# Mutating an antibody against a cyclodeaminase/cyclohydrolase family protein

The target is a bacterial cyclodeaminase/cyclohydrolase family protein.

Target sequence: MTSSFLEQLSQPQPDPGGGAAAAYGGMLALALLEKVAQLEAQRPANQGDRQVWEEKLEQLKQLSEDLDRLREEDVRAYAQMAQVRASGCQGPEWQEAIKYALEVPQEIMARAREALGLVAWAGARCRKHLVSDLQVAREFLGAALLGAYHIAWANLPLVEDESRRQDFSQQLVQAETQGRQAFREAGATLAARGFAK

Starting antibody Fv, with heavy (HC) and light (LC) chains each numbered sequentially: VH: QVQLVQSGAEVKKPGASVKVSCKASGYTFIDFGMHWVRQAPGQRLEWMGWIRVRFDLKKYSQKFQGRVTITRDTSASTAYMELSSLRSEDTAVYYCAGGPLFFYYNNYLQYWGQGTLVTVSS VL: DIQMTQSPSTLSASVGDRVTITCRASQSIYNNLAWYQQKPGKAPKLLIYDATKLQSGVPSRFSGSGSGTEFTLTISSLQPDDFATYYCQQYFNYPYTFGQGTKVEIK

Predicted structure:
């Protein structure tokens, strides 16, 4: 149940943590997008393109499933880091655990950016009264993106190899930049639906 | 050096299925993003889908949704693409492509397999 | 889907010529663009990624420029080995899509 995840998240335990929470926030946004897509797909045929909205709904459901898996993978990544650290390993096994912990939030960021593109797409086409739900979805996706960014950034100093650390840093900043741009473009699209009285 | 080696050419009848394999070597397979791209005679390259090996996360082009299945066997360092309900217009060379720098690093196709010709004829 | 349009479809040039191929995306893809070279009967080969970055082992006569919706592949001094078809590809949004190709023929 959803209350079970929130209860677990609030406990004085290391997992689930911020990365899993970022994925969950993205799933909330996707649920709002799915609602909009379903409402638009149900319109009388002469007022909307049902097939196009059904195709977007399928894409949205896949993104939601991906984020749900990544929510679980975040927990597994941190459990693995804890186990390796407790065993006293500091060599390649530790670096592999850190790599895993970096990759999960980056995958969350990628899904959040893709979903922001769908907010923009839907926002340009949906009925005006649904735009406010899309603004809520946009904010949750922005938070998911930046939250996952911060989780990845926190682990970056643990990467021992300087060249690899620089590569991950550059890729993480690029993902953040592209994600922020997608967030701004979605916002501009939704704002264009509102206009002066 | 990273190498992608694909299974051999296949001839199929309409309605059948084909499964093409792609074995990776020269890098840790779990870190791969593996894409499948086809090219019909005289046509442009067409992206079919991909798999993020570590997470078993998949994405399919909508055009192939329902007919394509992409899988991997990490113990064999091999990815697979299965295309069902074959039609004559599915006649093409099928490539696997990708590498360690992929999905969230911009999914450009760094390494390519040699291609597998699939011919669909009655 | 993001449509990728290349121009020209075919071009003829002499060894030593400067060759320019353009690629236009139907919406902004930022720098998420790659260029590939394909010779008859062979798999494509990556030349340029992230719009401007040269792949390791690719000769420096190849360069890429552009961002957003307009991109250019340039061969500064065409060599006999450069006879091929060139494709651009976007990897910003699914499905990833390729241009229709530009065949470079040597006179």
């Amino acid at each position: 149940m959803t209350s079970s995840f929130l209860e677990q998240l609030s406990q004085p335990q290391p997992d689930p943590g911020g990365g899993a929470a970022a994925a969950y926030g993205g799933m909330l946004a996707l649920a709002l997008l799915e609602k909009v897509a379903q409402l638009e797909a149900q319109r009388p045929a002469n007022q909307g393109d049902r097939q196009v909205w059904e195709e977007k709904l399928e894409q949205l459901k896949q993104l939601s499933e991906d984020l749900d898996r990544l929510r679980e993978e975040d927990v597994r990544a941190y459990a693995q880091m804890a186990q390796v650290r407790a065993s006293g390993c500091q060599g390649p096994e530790w670096q592999e655990a850190i790599k895993y912990a970096l990759e999960v939030p980056q995958e969350i960021m990628a899904r959040a950016r893709e979903a922001l593109g769908l907010v923009a797409w839907a926002g340009a086409r949906c009925r005006k009264h649904l735009v406010s739900d899309l603004q809520v979805a946009r904010e949750f996706l922005g938070a998911a993106l930046l939250g996952a960014y911060h989780i990845a950034w926190a682990n970056l100093p643990l990467v021992e190899d300087e060249s690899r650390r620089q590569d991950f840093s550059q890729q993480l900043v690029q993902a953040e930049t592209q994600g922020r741009q997608a967030f701004r473009e979605a916002g501009a699209t939704l704002a264009a639906r509102g206009f002066a009285k | 050096q990273v190498q992608l080696v694909q299974s051999g050419a296949e001839v199929k009848k309409p309605g059948a299925s084909v499964k093409v394999s792609c074995k990776a070597s020269g890098y840790t397979f779990i870190d791969f993003g593996m894409h499948w791209v086809r090219q019909a005679p005289g046509q442009r390259l067409e992206w079919m889908g991909w798999i993020r090996v570590r997470f078993d996360l998949k994405k399919y082009s909508q055009k192939f949704q329902g007919r394509v299945t992409i899988t991997r066997d990490t113990s064999a360092s091999t990815a697979y693409m299965e295309l069902s309900s074959l039609r004559s217009e599915d006649t093409a060379v099928y490539y696997c492509a990708g590498g360690p720098l992929f999905f969230y690093y911009n999914n450009y196709l760094q390494y390519w397999g040699q291609g597998t010709l699939v011919t669909v004829s009655s | 889907d993001i449509q990728m349009t290349q121009s020209p479809s075919t071009l003829s040039a002499s060894v030593g010529d400067r060759v320019t191929i353009t690629c236009r995306a139907s919406q902004s893809i930022y720098n998420n663009l790659a260029w590939y070279q394909q010779k008859p009967g062979k798999a494509p080969k990556l030349l340029i990624y992230d719009a401007t970055k040269l792949q390791s082992g690719v000769p420096s006569r190849f360069s890429g420029s552009g961002s957003g919706t307009e991109f250019t592949l340039t061969i500064s001094s065409l060599q006999p080995d450069d006879f091929a078809t060139y494709y651009c590809q976007q990897y910003f949004n699914y499905p990833y899509t390729f241009g229709q190709g530009t065949k470079v023929e040597i006179k």

All structures and effects on binding described here are computed, not measured.

## HC L57Y

HC L57, in CDR-H2, rests against target D66 and L70. What happens when it becomes tyrosine?

The mutation is computed to be strongly unfavorable, and the starting antibody remains the working design. The mutant cannot be placed reliably on the target, so its contacts are unknown. A long, rigid ring may not fit where leucine meets the helix.

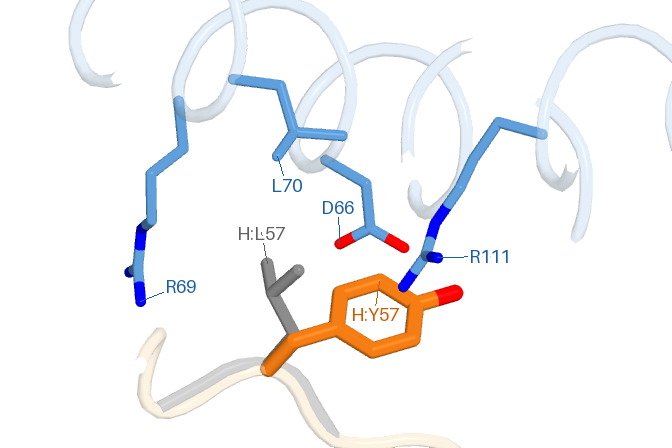
HC L57Y overlaid on the working design's pose, with the old side chain gray, the new one orange, and target D66, R69, L70 and R111 blue. Only one of the repeated predictions is pictured each time, with dashes for its possible hydrogen bonds; only those that persist from model to model count as bonds in the text.

## HC D31G

In CDR-H1, HC D31 forms a salt bridge with target K99 but also lies near the negative charges of target E96 and E103. How does uncharged glycine fare?

It is computed to be highly unfavorable and is dropped. No dependable complex emerges. Losing the salt bridge and loosening the backbone probably cost more than any relief from repulsion is worth.

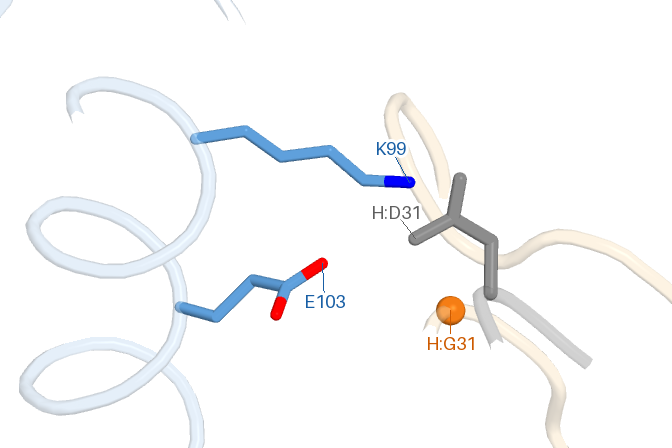
HC D31G beside target K99 and E103.

## HC D31R

What about reversing the charge of HC D31, the partner of target K99, so that an arginine sits near target E96 and E103?

This too is computed to be very unfavorable, with an uncertain binding mode, and aspartate stays. Arginine could in principle pair with the glutamates, but it is much larger and would bring a positive charge toward K99. The original pairing seems to matter more than the acidic surroundings.

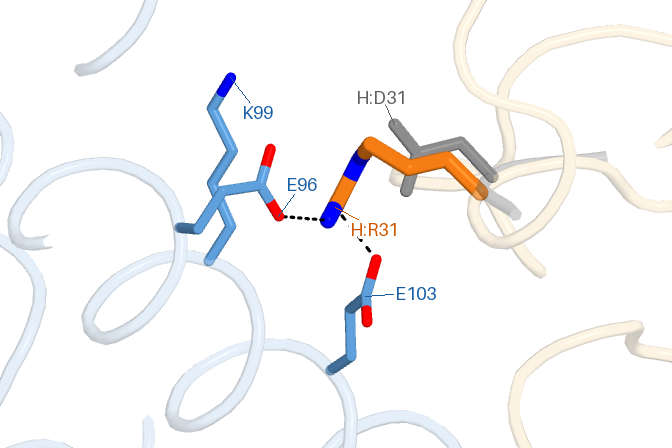
HC D31R with target E96, K99 and E103.

## HC F55Q

HC F55, in CDR-H2, lies against target E73, Y100, E103, V104 and E107 and makes a backbone hydrogen bond to target R69. Does glutamine suit this spot?

The swap is computed to be strongly unfavorable and is not kept. The mutant's position on the target is unresolved. Despite the nearby glutamates, the patch around Y100 and V104 likely prefers a hydrophobic partner, since burying an amide is costly unless it finds hydrogen bonds.

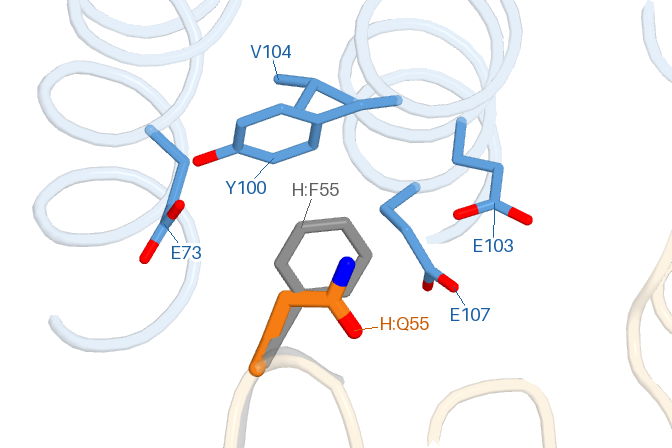
HC F55Q overlaid on the working design's pose, among target E73, Y100, E103, V104 and E107.

## HC F103R

HC F103, in CDR-H3, has no consistent contact with the target in the working design. What does arginine do there?

The effect is computed to be markedly unfavorable, so phenylalanine remains. There is no trustworthy model of the complex, and the earlier contacts do not explain the result. Perhaps the ring helps shape the loop.

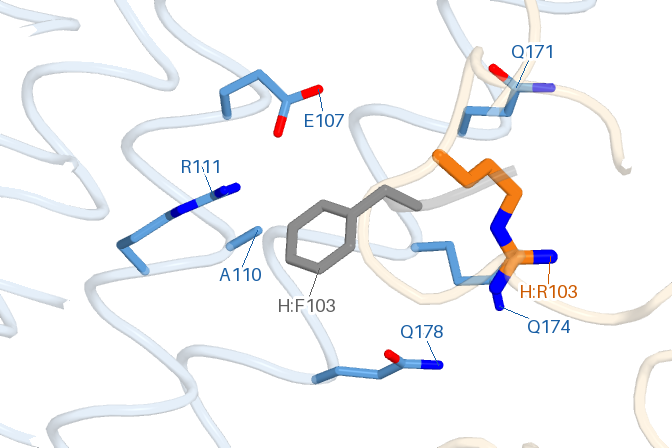
HC F103R overlaid on the working design's pose, with target E107, A110, R111, Q171, Q174 and Q178.

## HC R54A

HC R54, in CDR-H2, forms salt bridges with target E96 and E103, leans on target Y100, and sits near the like charge of target K99. What follows from trimming it to alanine?

Alanine is computed to be highly unfavorable and is set aside. The mutant finds no well-defined placement, plausibly because a methyl group replaces neither arginine's charge pairing nor its reach toward Y100.

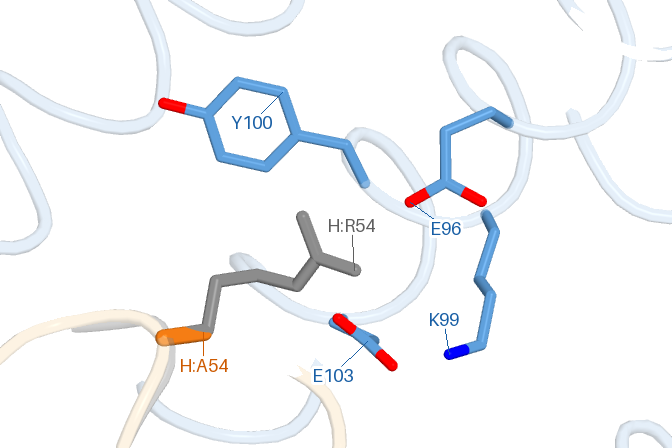
HC R54A overlaid on the working design's pose, near target E96, K99, Y100 and E103.

## LC Y30F

LC Y30, in CDR-L1, touches target Q181. Phenylalanine keeps its ring and removes its hydroxyl. Does that matter?

The mutation is computed to be favorable and enters the working design. LC F30 lies against target Q178 as well as Q181. The hydroxyl had no hydrogen bond to the target, and without it the ring may settle more closely along the helix.

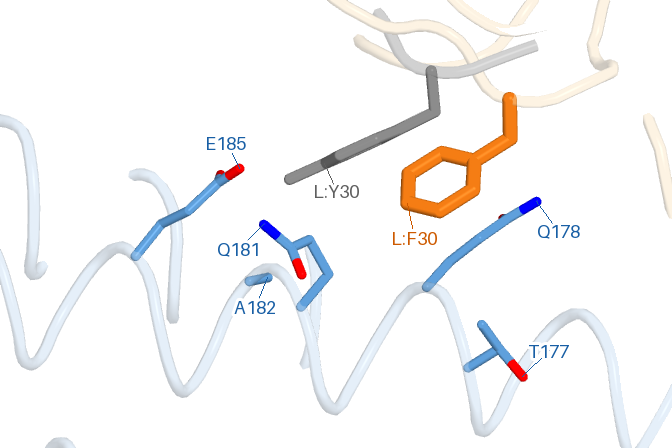
LC Y30F with target T177, Q178, Q181, A182 and E185.

## LC N31T

Next door in CDR-L1, LC N31 hydrogen-bonds to target Q174 in the updated working design. How does threonine compare?

Threonine is computed to be favorable and is carried forward with LC Y30F. It only grazes Q174, so direct contact does not account for the gain. Its branched side chain might steady the loop, though that is conjecture.

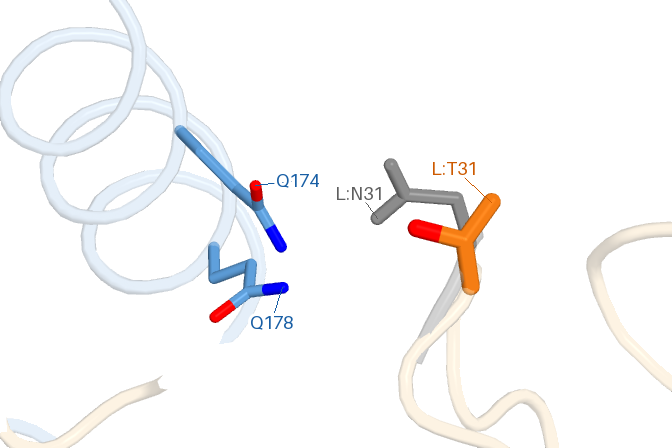
LC N31T near target Q174 and Q178.

## HC D31E

HC D31 still pairs with target K99. What if glutamate holds the same charge on a side chain one carbon longer?

Even this small change is computed to be strongly unfavorable, leaving the bound arrangement in doubt, and aspartate is retained. Taken with the glycine and arginine mutants, this suggests that the position needs both negative charge and short reach. Glutamate may misalign with K99 or stray toward target E96 and E103.

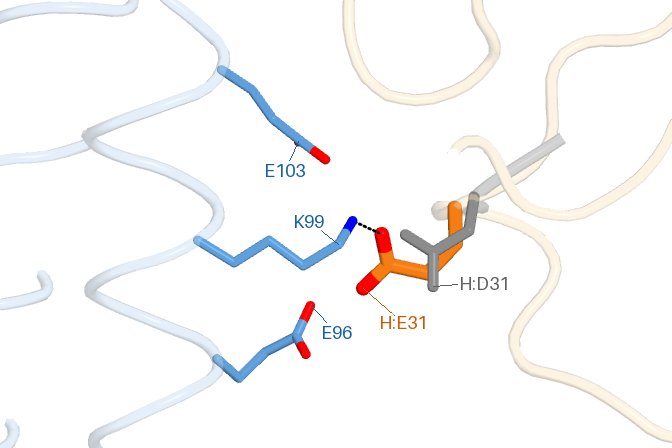
HC D31E alongside target E96, K99 and E103.

## HC K59P

HC K59, in CDR-H2, makes a salt bridge with target E114. How does the design respond to proline here?

The mutant is computed to be very unfavorable and is discarded. Its contacts cannot be assigned reliably. Proline removes the charge, restricts the backbone and lacks a backbone NH, so the lost salt bridge, a distorted CDR-H2 or both could be responsible.

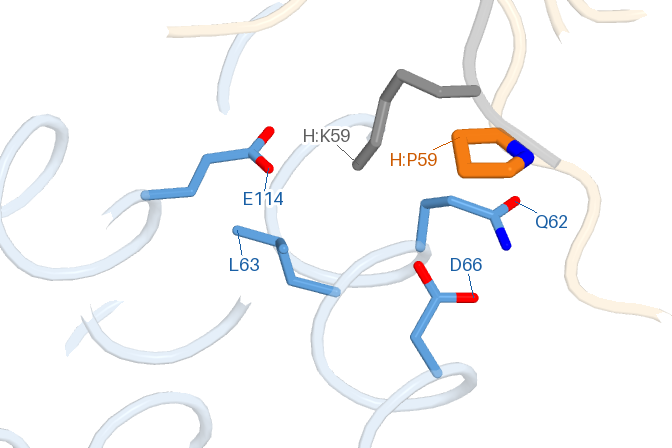
HC K59P with target Q62, L63, D66 and E114.

## HC R52Y

Also in CDR-H2, HC R52 forms salt bridges with target E103 and E107. What comes of exchanging it for tyrosine?

The exchange is computed to be highly unfavorable, so arginine stays. No clear docking geometry results. These glutamates sit about a helical turn apart, where one arginine can reach both, and a neutral ring is probably a poor substitute.

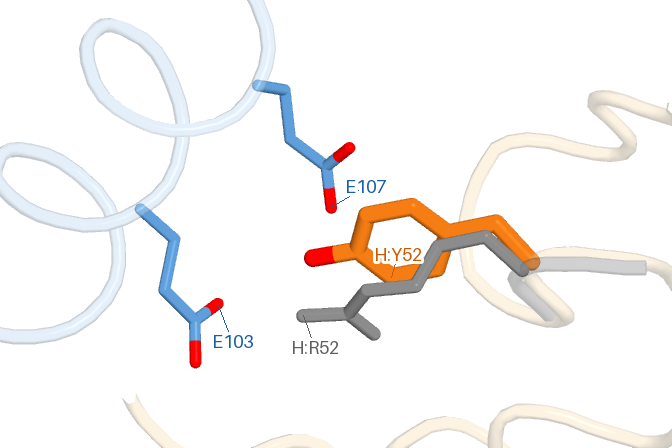
HC R52Y overlaid on the working design's pose, beside target E103 and E107.

## LC F92Y

LC F92, in CDR-L3, rests on target R113 and Q178 and makes a backbone hydrogen bond to R113. What does adding a hydroxyl to its ring do?

Tyrosine is computed to be favorable and joins the working design. LC Y92 preserves those contacts and adds a hydrogen bond to R113, a likely source of the gain. CDR-H3 contacts also shift, which may contribute: HC F103 trades target Q106 for D167, and HC F102 leaves target F168.

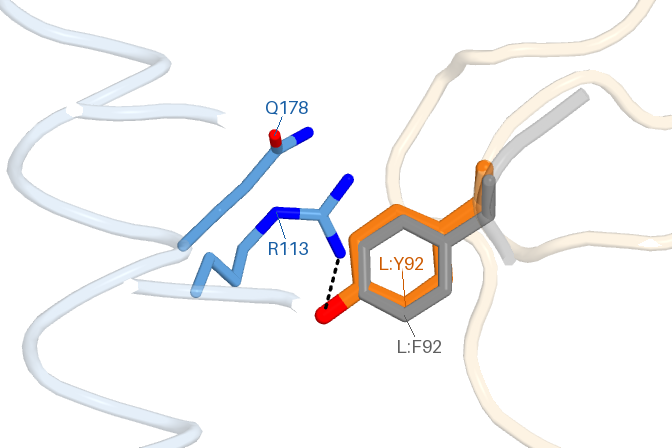
LC F92Y with target R113 and Q178.

## HC F55L

HC F55 now contacts target E73, Y100, V104 and E107, with its backbone hydrogen bond to target R69 intact. How does leucine do in place of the ring?

The change is computed to be favorable, and the working design takes it on. HC L55 keeps the R69 bond and the Y100 contact, and touches target E103 instead of E73, V104 and E107. Nearby, HC R52 gains close contact with target E103 and E107, as does HC R54 with target K99. Elsewhere, HC Q62, Q65 and F103 lose their respective contacts with target E55, E58 and D167.

A smaller side chain may let the neighboring arginines settle in. Given the glutamine result, hydrophobic character appears to matter here more than an aromatic ring.

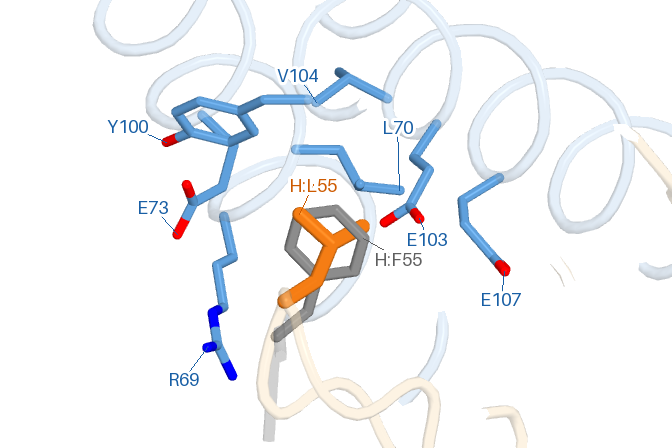
HC F55L among target R69, L70, E73, Y100, E103, V104 and E107.

## HC L57G

In the current working design, HC L57 touches target D66, L70, E107 and R111. What happens when glycine removes the side chain?

The removal is computed to be strongly unfavorable, and leucine is kept. HC G57 merely brushes target R69. HC D56 loses its backbone hydrogen bond to R69, and HC R52 no longer packs against target E107.

In CDR-H3, HC F103 moves from target L102 to Q171, while HC F102 and Y104 pick up target F168 and E103, apparently without compensating. Since tyrosine also fares poorly, leucine likely supplies about the bulk needed to seat CDR-H2.

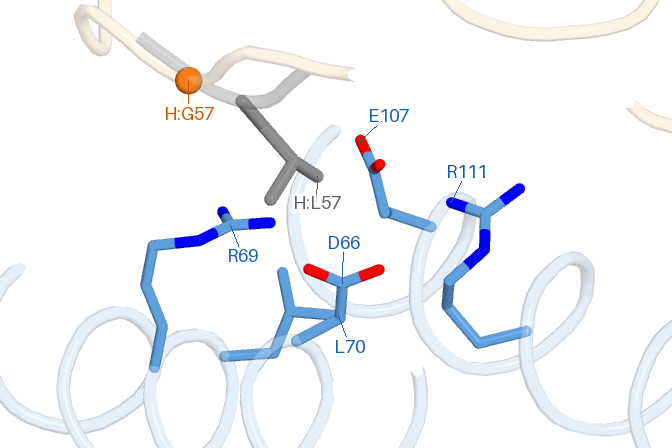
HC L57G with target D66, R69, L70, E107 and R111.

## The design with LC Y30F/N31T/F92Y and HC F55L

The best design carries LC Y30F/N31T/F92Y and HC F55L. Together, these mutations are computed to be strongly favorable relative to the start, and the interface is predicted with confidence.

Final sequence: VH: QVQLVQSGAEVKKPGASVKVSCKASGYTFIDFGMHWVRQAPGQRLEWMGWIRVRLDLKKYSQKFQGRVTITRDTSASTAYMELSSLRSEDTAVYYCAGGPLFFYYNNYLQYWGQGTLVTVSS VL: DIQMTQSPSTLSASVGDRVTITCRASQSIFTNLAWYQQKPGKAPKLLIYDATKLQSGVPSRFSGSGSGTEFTLTISSLQPDDFATYYCQQYYNYPYTFGQGTKVEIK

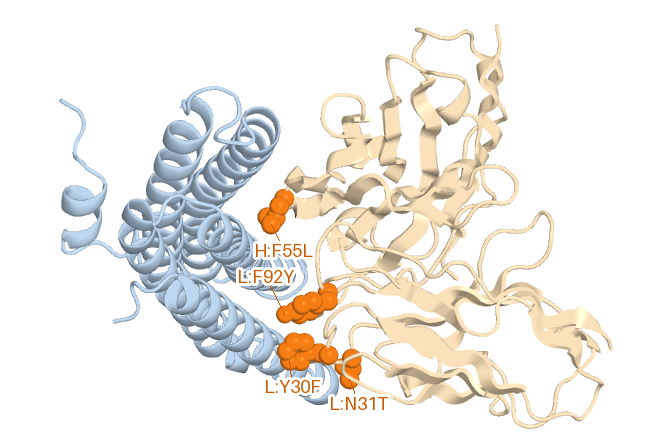
The whole final complex, with the target pale blue, the antibody pale orange, and side chains that differ from the start as orange spheres.

## What this target wants from a binder

The predictions favor precisely placed charges against this largely helical surface. HC R52 and R54 engage the acidic patch of target E96, E103 and E107, HC K59 pairs with target E114, and the short HC D31 pairs with target K99.

Among those charges, they favor medium-sized hydrophobic side chains: leucine at HC 55 against target Y100, and at HC 57 against target L70. HC F103 is also worth keeping, and in the final model it meets target L102, V159 and F168.

On the light chain, the preferred ring depends on its surroundings: phenylalanine at LC 30 along target Q178 and Q181, but tyrosine at LC 92, where target R113 offers a hydrogen bond. Threonine is preferred to asparagine at LC 31, for unclear reasons.

The predictions argue against removing the salt bridges, lengthening or reversing the charge at HC 31, and placing glutamine at HC 55, tyrosine or glycine at HC 57, proline at HC 59, or arginine at HC 103.